Student: The target is a DUF669 domain-containing protein from Bacilli: MGFSLDFNDVFGGSGGIADGEYEVIINQCNEDASPGGAEFINVDLIIRNDVEQAYPNFHVFHKIWKAKATGKYNMKSLNTIGKACKLQKGKMYPSFEALLQDFVLQTVRVRVKNEKSDYNGKIYPNITGWDVSNTVGPFQHQFKKKRDTQTFSEMKQSGIRMQDQDLPF

The starting nanobody, numbered sequentially along its chain, is: DVQLQASGGGSVQAGGSLRLSCVASQNISSFYAIGWYRQVPGSQRERVALIKDDRTYYAGSVEGRFTISRDNAKNSIYLQMNNLKPEDSAVYYCRAVLDREYWGQGTQVTVSS

Co-folded model of the target and the binder:
Amino acid sequence: MGFSLDFNDVFGGSGGIADGEYEVIINQCNEDASPGGAEFINVDLIIRNDVEQAYPNFHVFHKIWKAKATGKYNMKSLNTIGKACKLQKGKMYPSFEALLQDFVLQTVRVRVKNEKSDYNGKIYPNITGWDVSNTVGPFQHQFKKKRDTQTFSEMKQSGIRMQDQDLPF
Amino acid sequence: DVQLQASGGGSVQAGGSLRLSCVASQNISSFYAIGWYRQVPGSQRERVALIKDDRTYYAGSVEGRFTISRDNAKNSIYLQMNNLKPEDSAVYYCRAVLDREYWGQGTQVTVSS
Repeated sequence: MGFSLDFNDVFGGSGGIADGEYEVIINQCNEDASPGGAEFINVDLIIRNDVEQAYPNFHVFHKIWKAKATGKYNMKSLNTIGKACKLQKGKMYPSFEALLQDFVLQTVRVRVKNEKSDYNGKIYPNITGWDVSNTVGPFQHQFKKKRDTQTFSEMKQSGIRMQDQDLPF
Repeated sequence: DVQLQASGGGSVQAGGSLRLSCVASQNISSFYAIGWYRQVPGSQRERVALIKDDRTYYAGSVEGRFTISRDNAKNSIYLQMNNLKPEDSAVYYCRAVLDREYWGQGTQVTVSS
């Protein structure tokens, strides 16, 4: 009669991030579409490594979907993010891409809650709140290096094993 | 429409230097973002360097070796690449954002060991 614990299968662990509040950088912010043609904004967030907090360098991905009824994004969602970034009030943008680019490399504080997906029943981290960062001044986050597939192949041929810290999070 | 013309790629030995240039068809001082990206076959394009709000940002893999700059009078964007490594081999693209994003055609950089 044998048991074993699987520490990879814990509450709050599906993306590796516990529920909570995190200081993050908006790494990328781009429009995209699902295979079915549903349009969304993909927001790539990095948990900062220049603030004392858990899970530094982890990514949290957030999607903002166009409403099916209107074919438009809910601007309240974008206004909330822009306010958290302290973007200039009343600034006019010549295009939607220019607005999204203004979010990139801004710092914000987000609330994460792990929730079960209606699609596949798995638990994913979701952003449930956006606020102004508690930090002051320019960030000092150090972006981690990525390994390319050529370097990985060369290491495998030589028998050198890669460490997990060499992979993007 | 903004057109971006990238140049300056080539072949160099490891430890060498190259300077990439990107000339825009119009005034770059009004651009929201200006940057260099690179792509190795089979991978997604990755951000290498960015100028935004008069600040510069770099990928961790190139920090201290690459320098992005611009010359508004010449409508040009530069990437100075020093101490090149074989893993820097890629097609390099300049990118600019104004009314939408614009991409240069790319310039090949090949670094041999």

Tutor: All structures and binding effects here are computed predictions, not measurements.

Student: Would the binder be predicted to bind better or worse after Y57M and L98F?

Tutor: Far better, making this mutant the current lead. In CDR2, Y57 lay against the target's L105 and F139. M57 keeps L105 and reaches F143, while the binder's R55 picks up F139. Flexible methionine may suit this hydrophobic patch. In CDR3, position 98 only grazes the target either way, but the mutations came together, so neither gets sole credit.

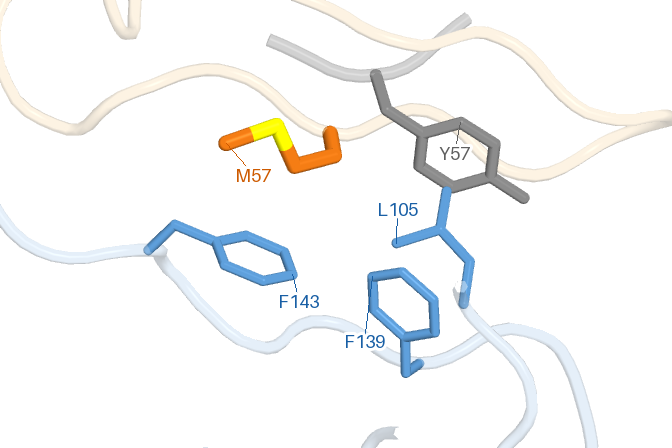
Y57M near the target's L105, F139 and F143, with the old side chain gray, the new one orange and target residues blue. Each close-up shows one of several predicted models, with close polar atoms joined by dashes; the text counts only contacts that most of the models share.

Student: Suppose Y32D and D99Q were present. Would the current lead be expected to become a poorer binder?

Tutor: Yes, far poorer, with no reliable placement on the target. In CDR1, Y32 rested against the target's Y93, P94 and A98, a largely nonpolar surface that a small, charged aspartate probably covers badly. CDR3's D99 bonded to the target's S95 through its backbone, so its side chain's role is less clear.

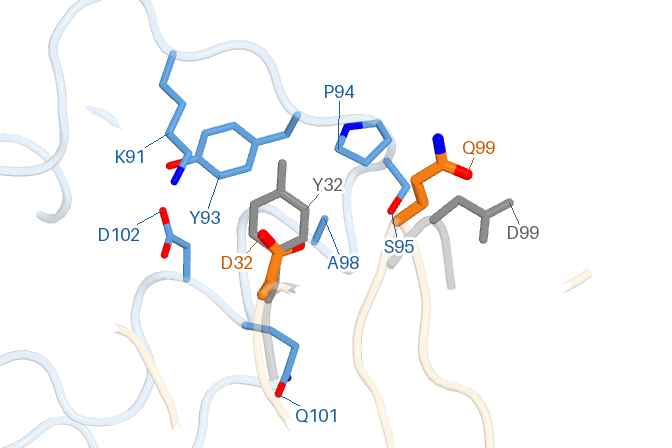
Y32D and D99Q laid onto the earlier pose, near the target's Y93, P94, S95 and A98.

Student: Is predicted binding preserved, improved or reduced following K52Y and F98I?

Tutor: Greatly reduced, and the docking becomes uncertain. CDR2's K52 hydrogen-bonded to the backbone of the target's Q101, D102 and V104 and formed a salt bridge with D102. Tyrosine cannot reproduce that charged network. F98 made only glancing contact, so I suspect the lysine loss.

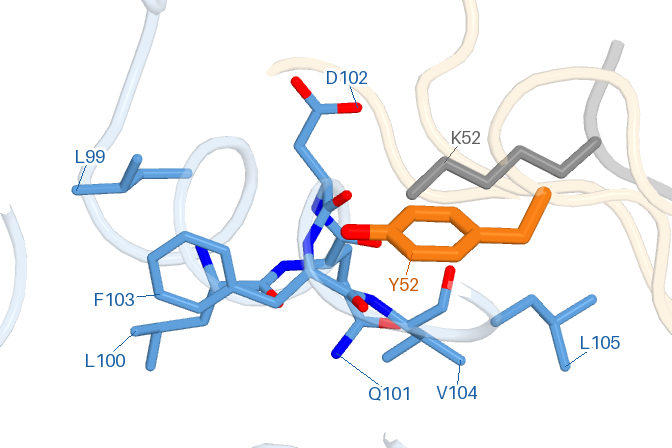
K52Y laid onto the earlier pose, near the target's Q101, D102 and V104.

Student: Would K52Q with T56N make predicted binding better or worse?

Tutor: Much worse, again without a dependable pose. Glutamine can donate hydrogen bonds, but it is shorter than lysine and has no charge to pair with the target's D102. CDR2's T56 just brushed the target's L105 and F139, though its mutation may contribute.

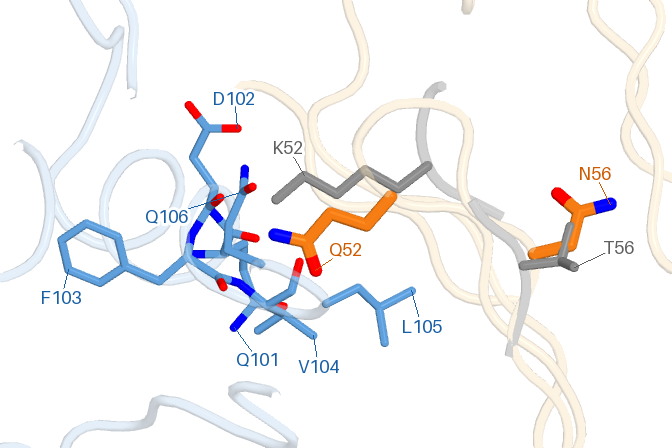
K52Q and T56N laid onto the earlier pose, near the target's D102, V104 and L105.

Student: Suppose we had Y32H alone. Would the prediction be a poorer binder?

Tutor: Yes, a far poorer one that cannot be placed with confidence. Histidine keeps a ring, but a smaller, more polar one. The target's Y93, P94 and A98 seem to need tyrosine's broader face, which also fits the aspartate result.

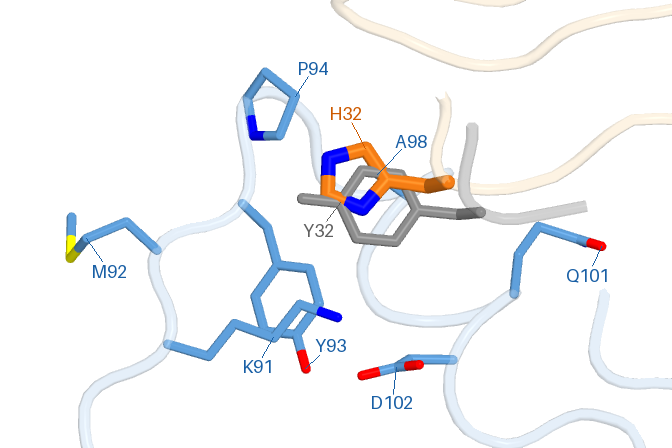
Y32H near the target's Y93, P94 and A98.

Student: Does R100K preserve, improve or reduce predicted binding?

Tutor: It improves it, and this becomes the current lead. CDR3's R100 skimmed the target's S95 and E97, while K100 keeps the positive charge without any persistent contact. The contacts don't explain the gain.

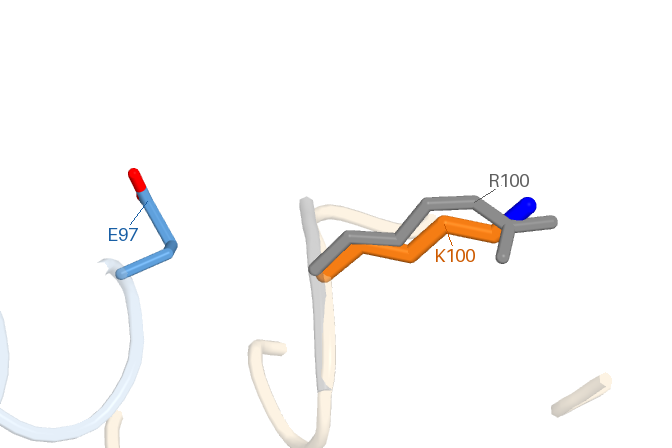
R100K near the target's E97.

Student: Should we expect better or worse binding after A59Q?

Tutor: Worse. CDR2's A59 lightly touched the target's F143, and the longer glutamine reaches its K145. Elsewhere, the binder's Y32 loses the target's D102, and its F98 loses P94. The new contact may shift the binder at the expense of others.

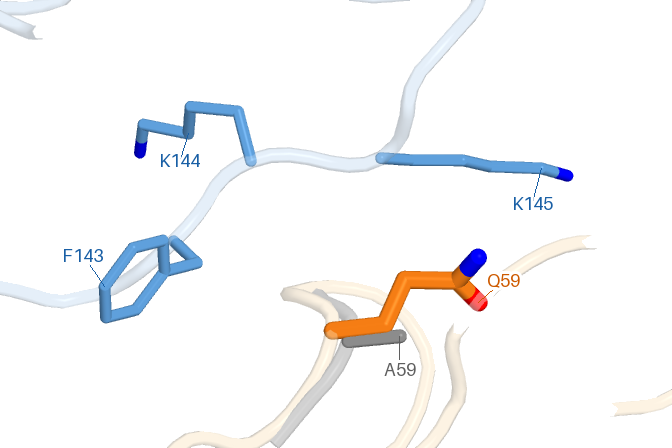
A59Q near the target's F143 and K145.

Student: Suppose R55Q and F98L were present. Would modelled binding be poorer?

Tutor: Yes, far poorer. CDR2's R55 hydrogen-bonded to the target's Q106 and L105 backbone while lying against F139. Q55 touches P138 and F139 but makes neither bond. L98 has less contact with the target's P94 than F98 had. The binder's K52 also loses its bond to Q101, and its D53 sits near the target's like-charged D102. Either mutation could be responsible.

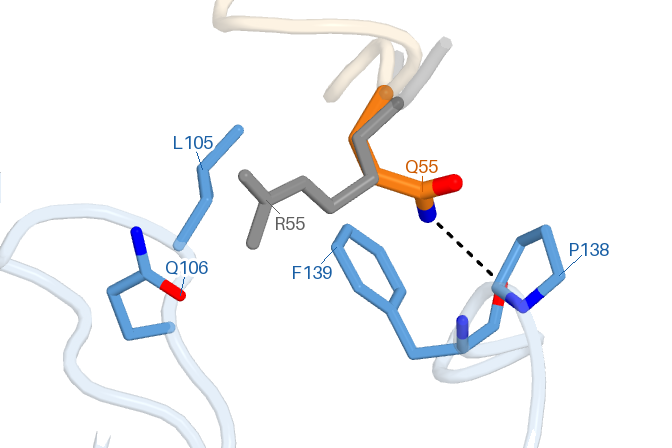
R55Q near the target's L105, Q106, P138 and F139.

Student: Is binding expected to be preserved, improved or reduced following R95K and F98N?

Tutor: Sharply reduced, with no trustworthy pose. CDR3's R95 sat within light reach of the target's E97 and Q101, and F98 leaned on P94. Lysine has fewer hydrogen-bond donors than arginine, and polar asparagine may suit a proline ring poorly, but I cannot separate their effects.

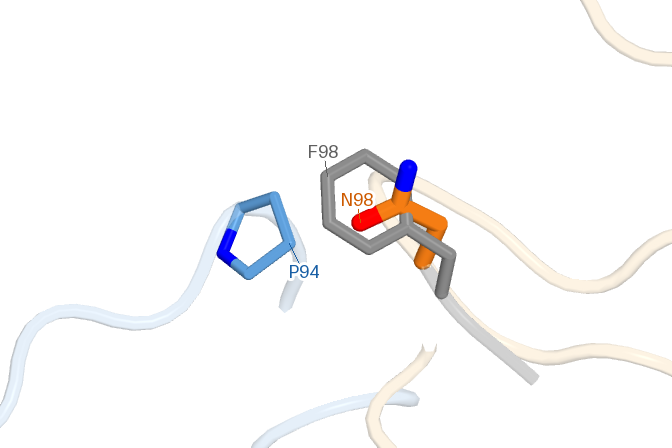
F98N near the target's P94.

Student: Would predicted binding be better or worse after Y58L and F98P?

Tutor: Better, and both carry forward in the current lead. CDR2's position 58 grazes the target's F143 before and after. P98 touches the target's P94 less than F98 did, but the binder's D99 now settles against it. Framework E46 gains a salt bridge to the target's K146, while K52 loses some packing with D102. Proline may steady CDR3, though neither mutation is tested alone.

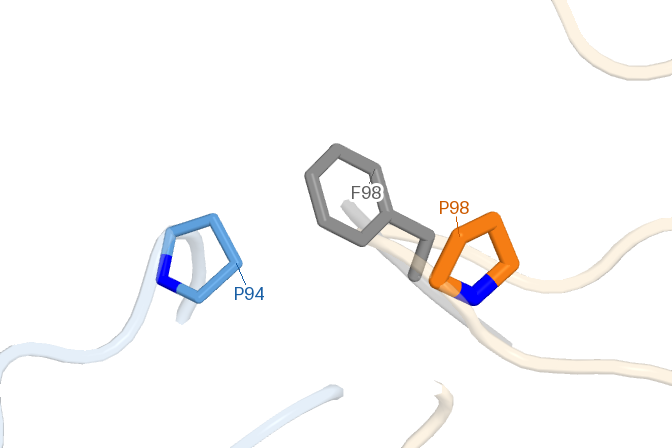
F98P near the target's P94.

Student: Suppose L50F and K52G were present. Would you expect a poorer binder?

Tutor: Yes, much poorer, and its position is unresolved. Glycine removes the side chain behind K52's salt bridge and hydrogen bonds. CDR2's L50 nestled against the target's L105, where phenylalanine may be too bulky.

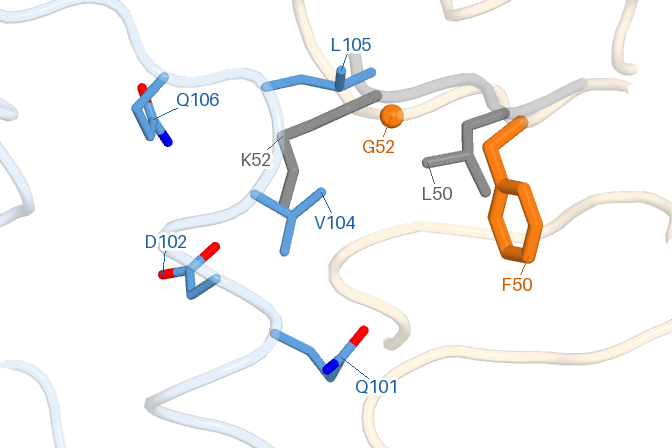
K52G and L50F laid onto the earlier pose, near the target's D102, V104 and L105.

Student: Is computed binding preserved, improved or reduced with R55G?

Tutor: Reduced. G55 loses arginine's bonds to the target's L105 and Q106 and most contact with F139. The binder's D54 trades the target's P138 for a bond to Q106, and its S61 meets K145, but the E46 and K52 salt bridges disappear. Arginine seems to help hold the wider interface in place.

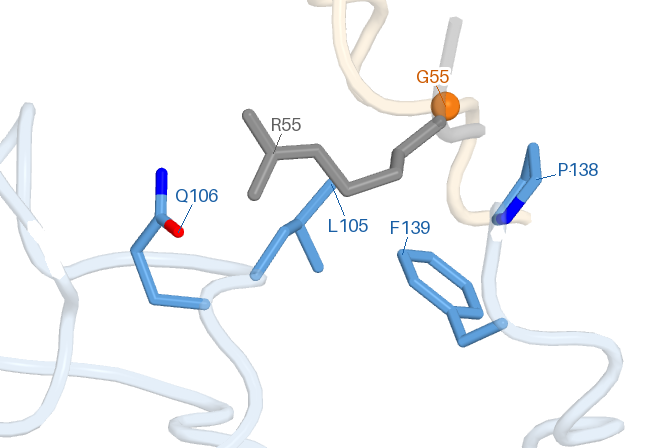
R55G near the target's L105, Q106 and F139.

Student: Would D54F and E101N give better or worse predicted binding?

Tutor: Far worse. CDR2's D54 rested on the target's P138, whereas F54 finds no lasting partner. CDR3's N101 keeps the backbone bond to the target's E97 and removes a pairing of like charges, which ought to help. However, the binder's A33 loses the target's Q101, even as K52 and R55 gain packing. An exposed phenylalanine may be the cost, but that is unproven.

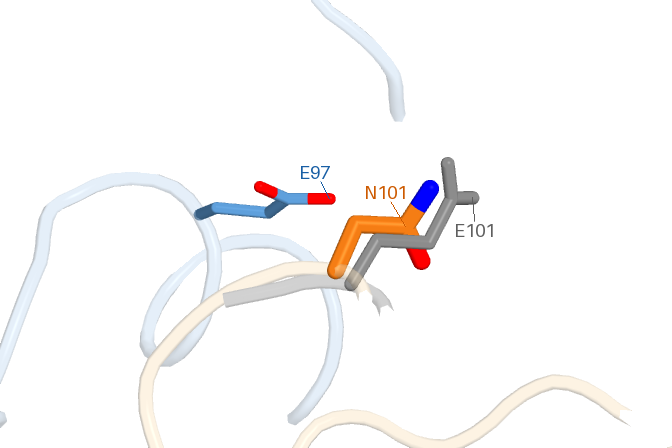
E101N near the target's E97.

Student: Suppose T56E and K100E were present. Is a poorer binder predicted?

Tutor: Yes, far poorer, with no convincing docking. T56 bordered the target's hydrophobic L105, F139 and F143, and K100 now lay just within reach of its E97. Glutamates would put negative charge beside both a greasy patch and an acid, and either could hurt.

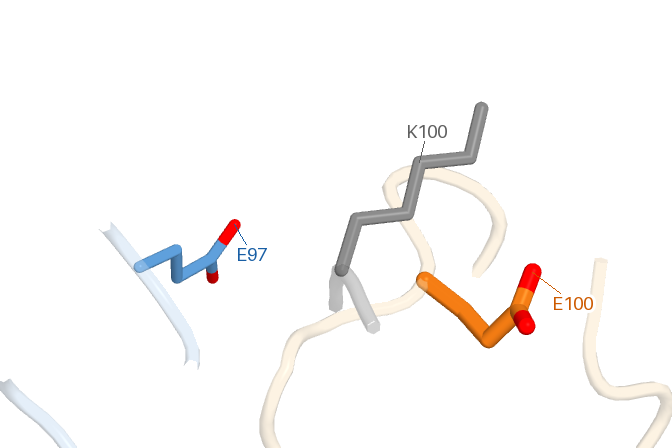
K100E laid onto the earlier pose, near the target's E97.

Student: Is predicted binding preserved, improved or reduced following M57L?

Tutor: Heavily reduced, and the pose becomes unreliable. M57 fitted against the target's L105 and F143. Leucine is also hydrophobic, but shorter and branched, so shape and reach probably matter here.

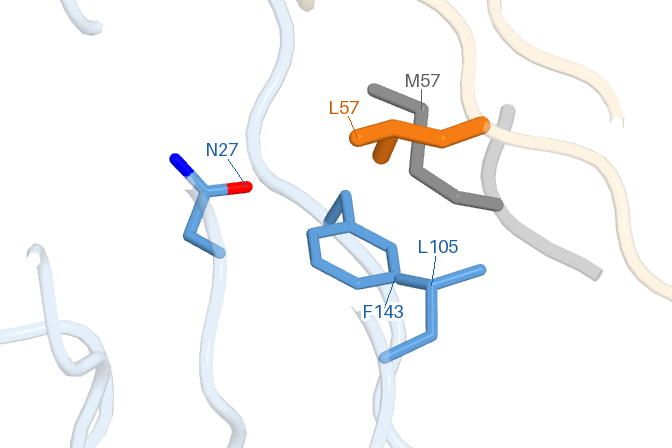
M57L near the target's L105 and F143.

Student: Which design is best overall?

Tutor: The one carrying Y57M, Y58L, L98P and R100K relative to the start. It has a confidently modelled interface and far better predicted binding: DVQLQASGGGSVQAGGSLRLSCVASQNISSFYAIGWYRQVPGSQRERVALIKDDRTMLAGSVEGRFTISRDNAKNSIYLQMNNLKPEDSAVYYCRAVPDKEYWGQGTQVTVSS

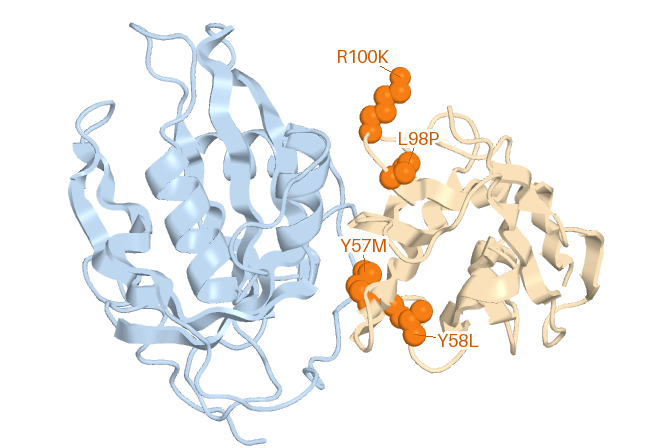
The final complex, with the target pale blue, the binder pale orange and side chains that differ from the start as orange spheres.

Student: What does this target want from a binder?

Tutor: The predictions favor tyrosine at binder position 32 over the target's Y93, P94 and A98, methionine at 57 against L105 and F143, and arginine at 55 bonding to L105 and Q106. They also point to lysine at 52 for D102 and the nearby backbone, although it was never changed alone.

In support, the binder's R47 bonds to the target's N27, R95 to Q101 and E46 to K146, while L50 and V97 supply nonpolar contact. Lysine at 100 is favored, as is leucine at 58 paired with proline at 98.

The predictions argue against shrinking Y32, replacing K52 or R55, putting leucine at 57 or glutamine at 59, and adding glutamates at 56 and 100 together. Even a conservative swap can be costly here, and a new contact may not repay those it displaces.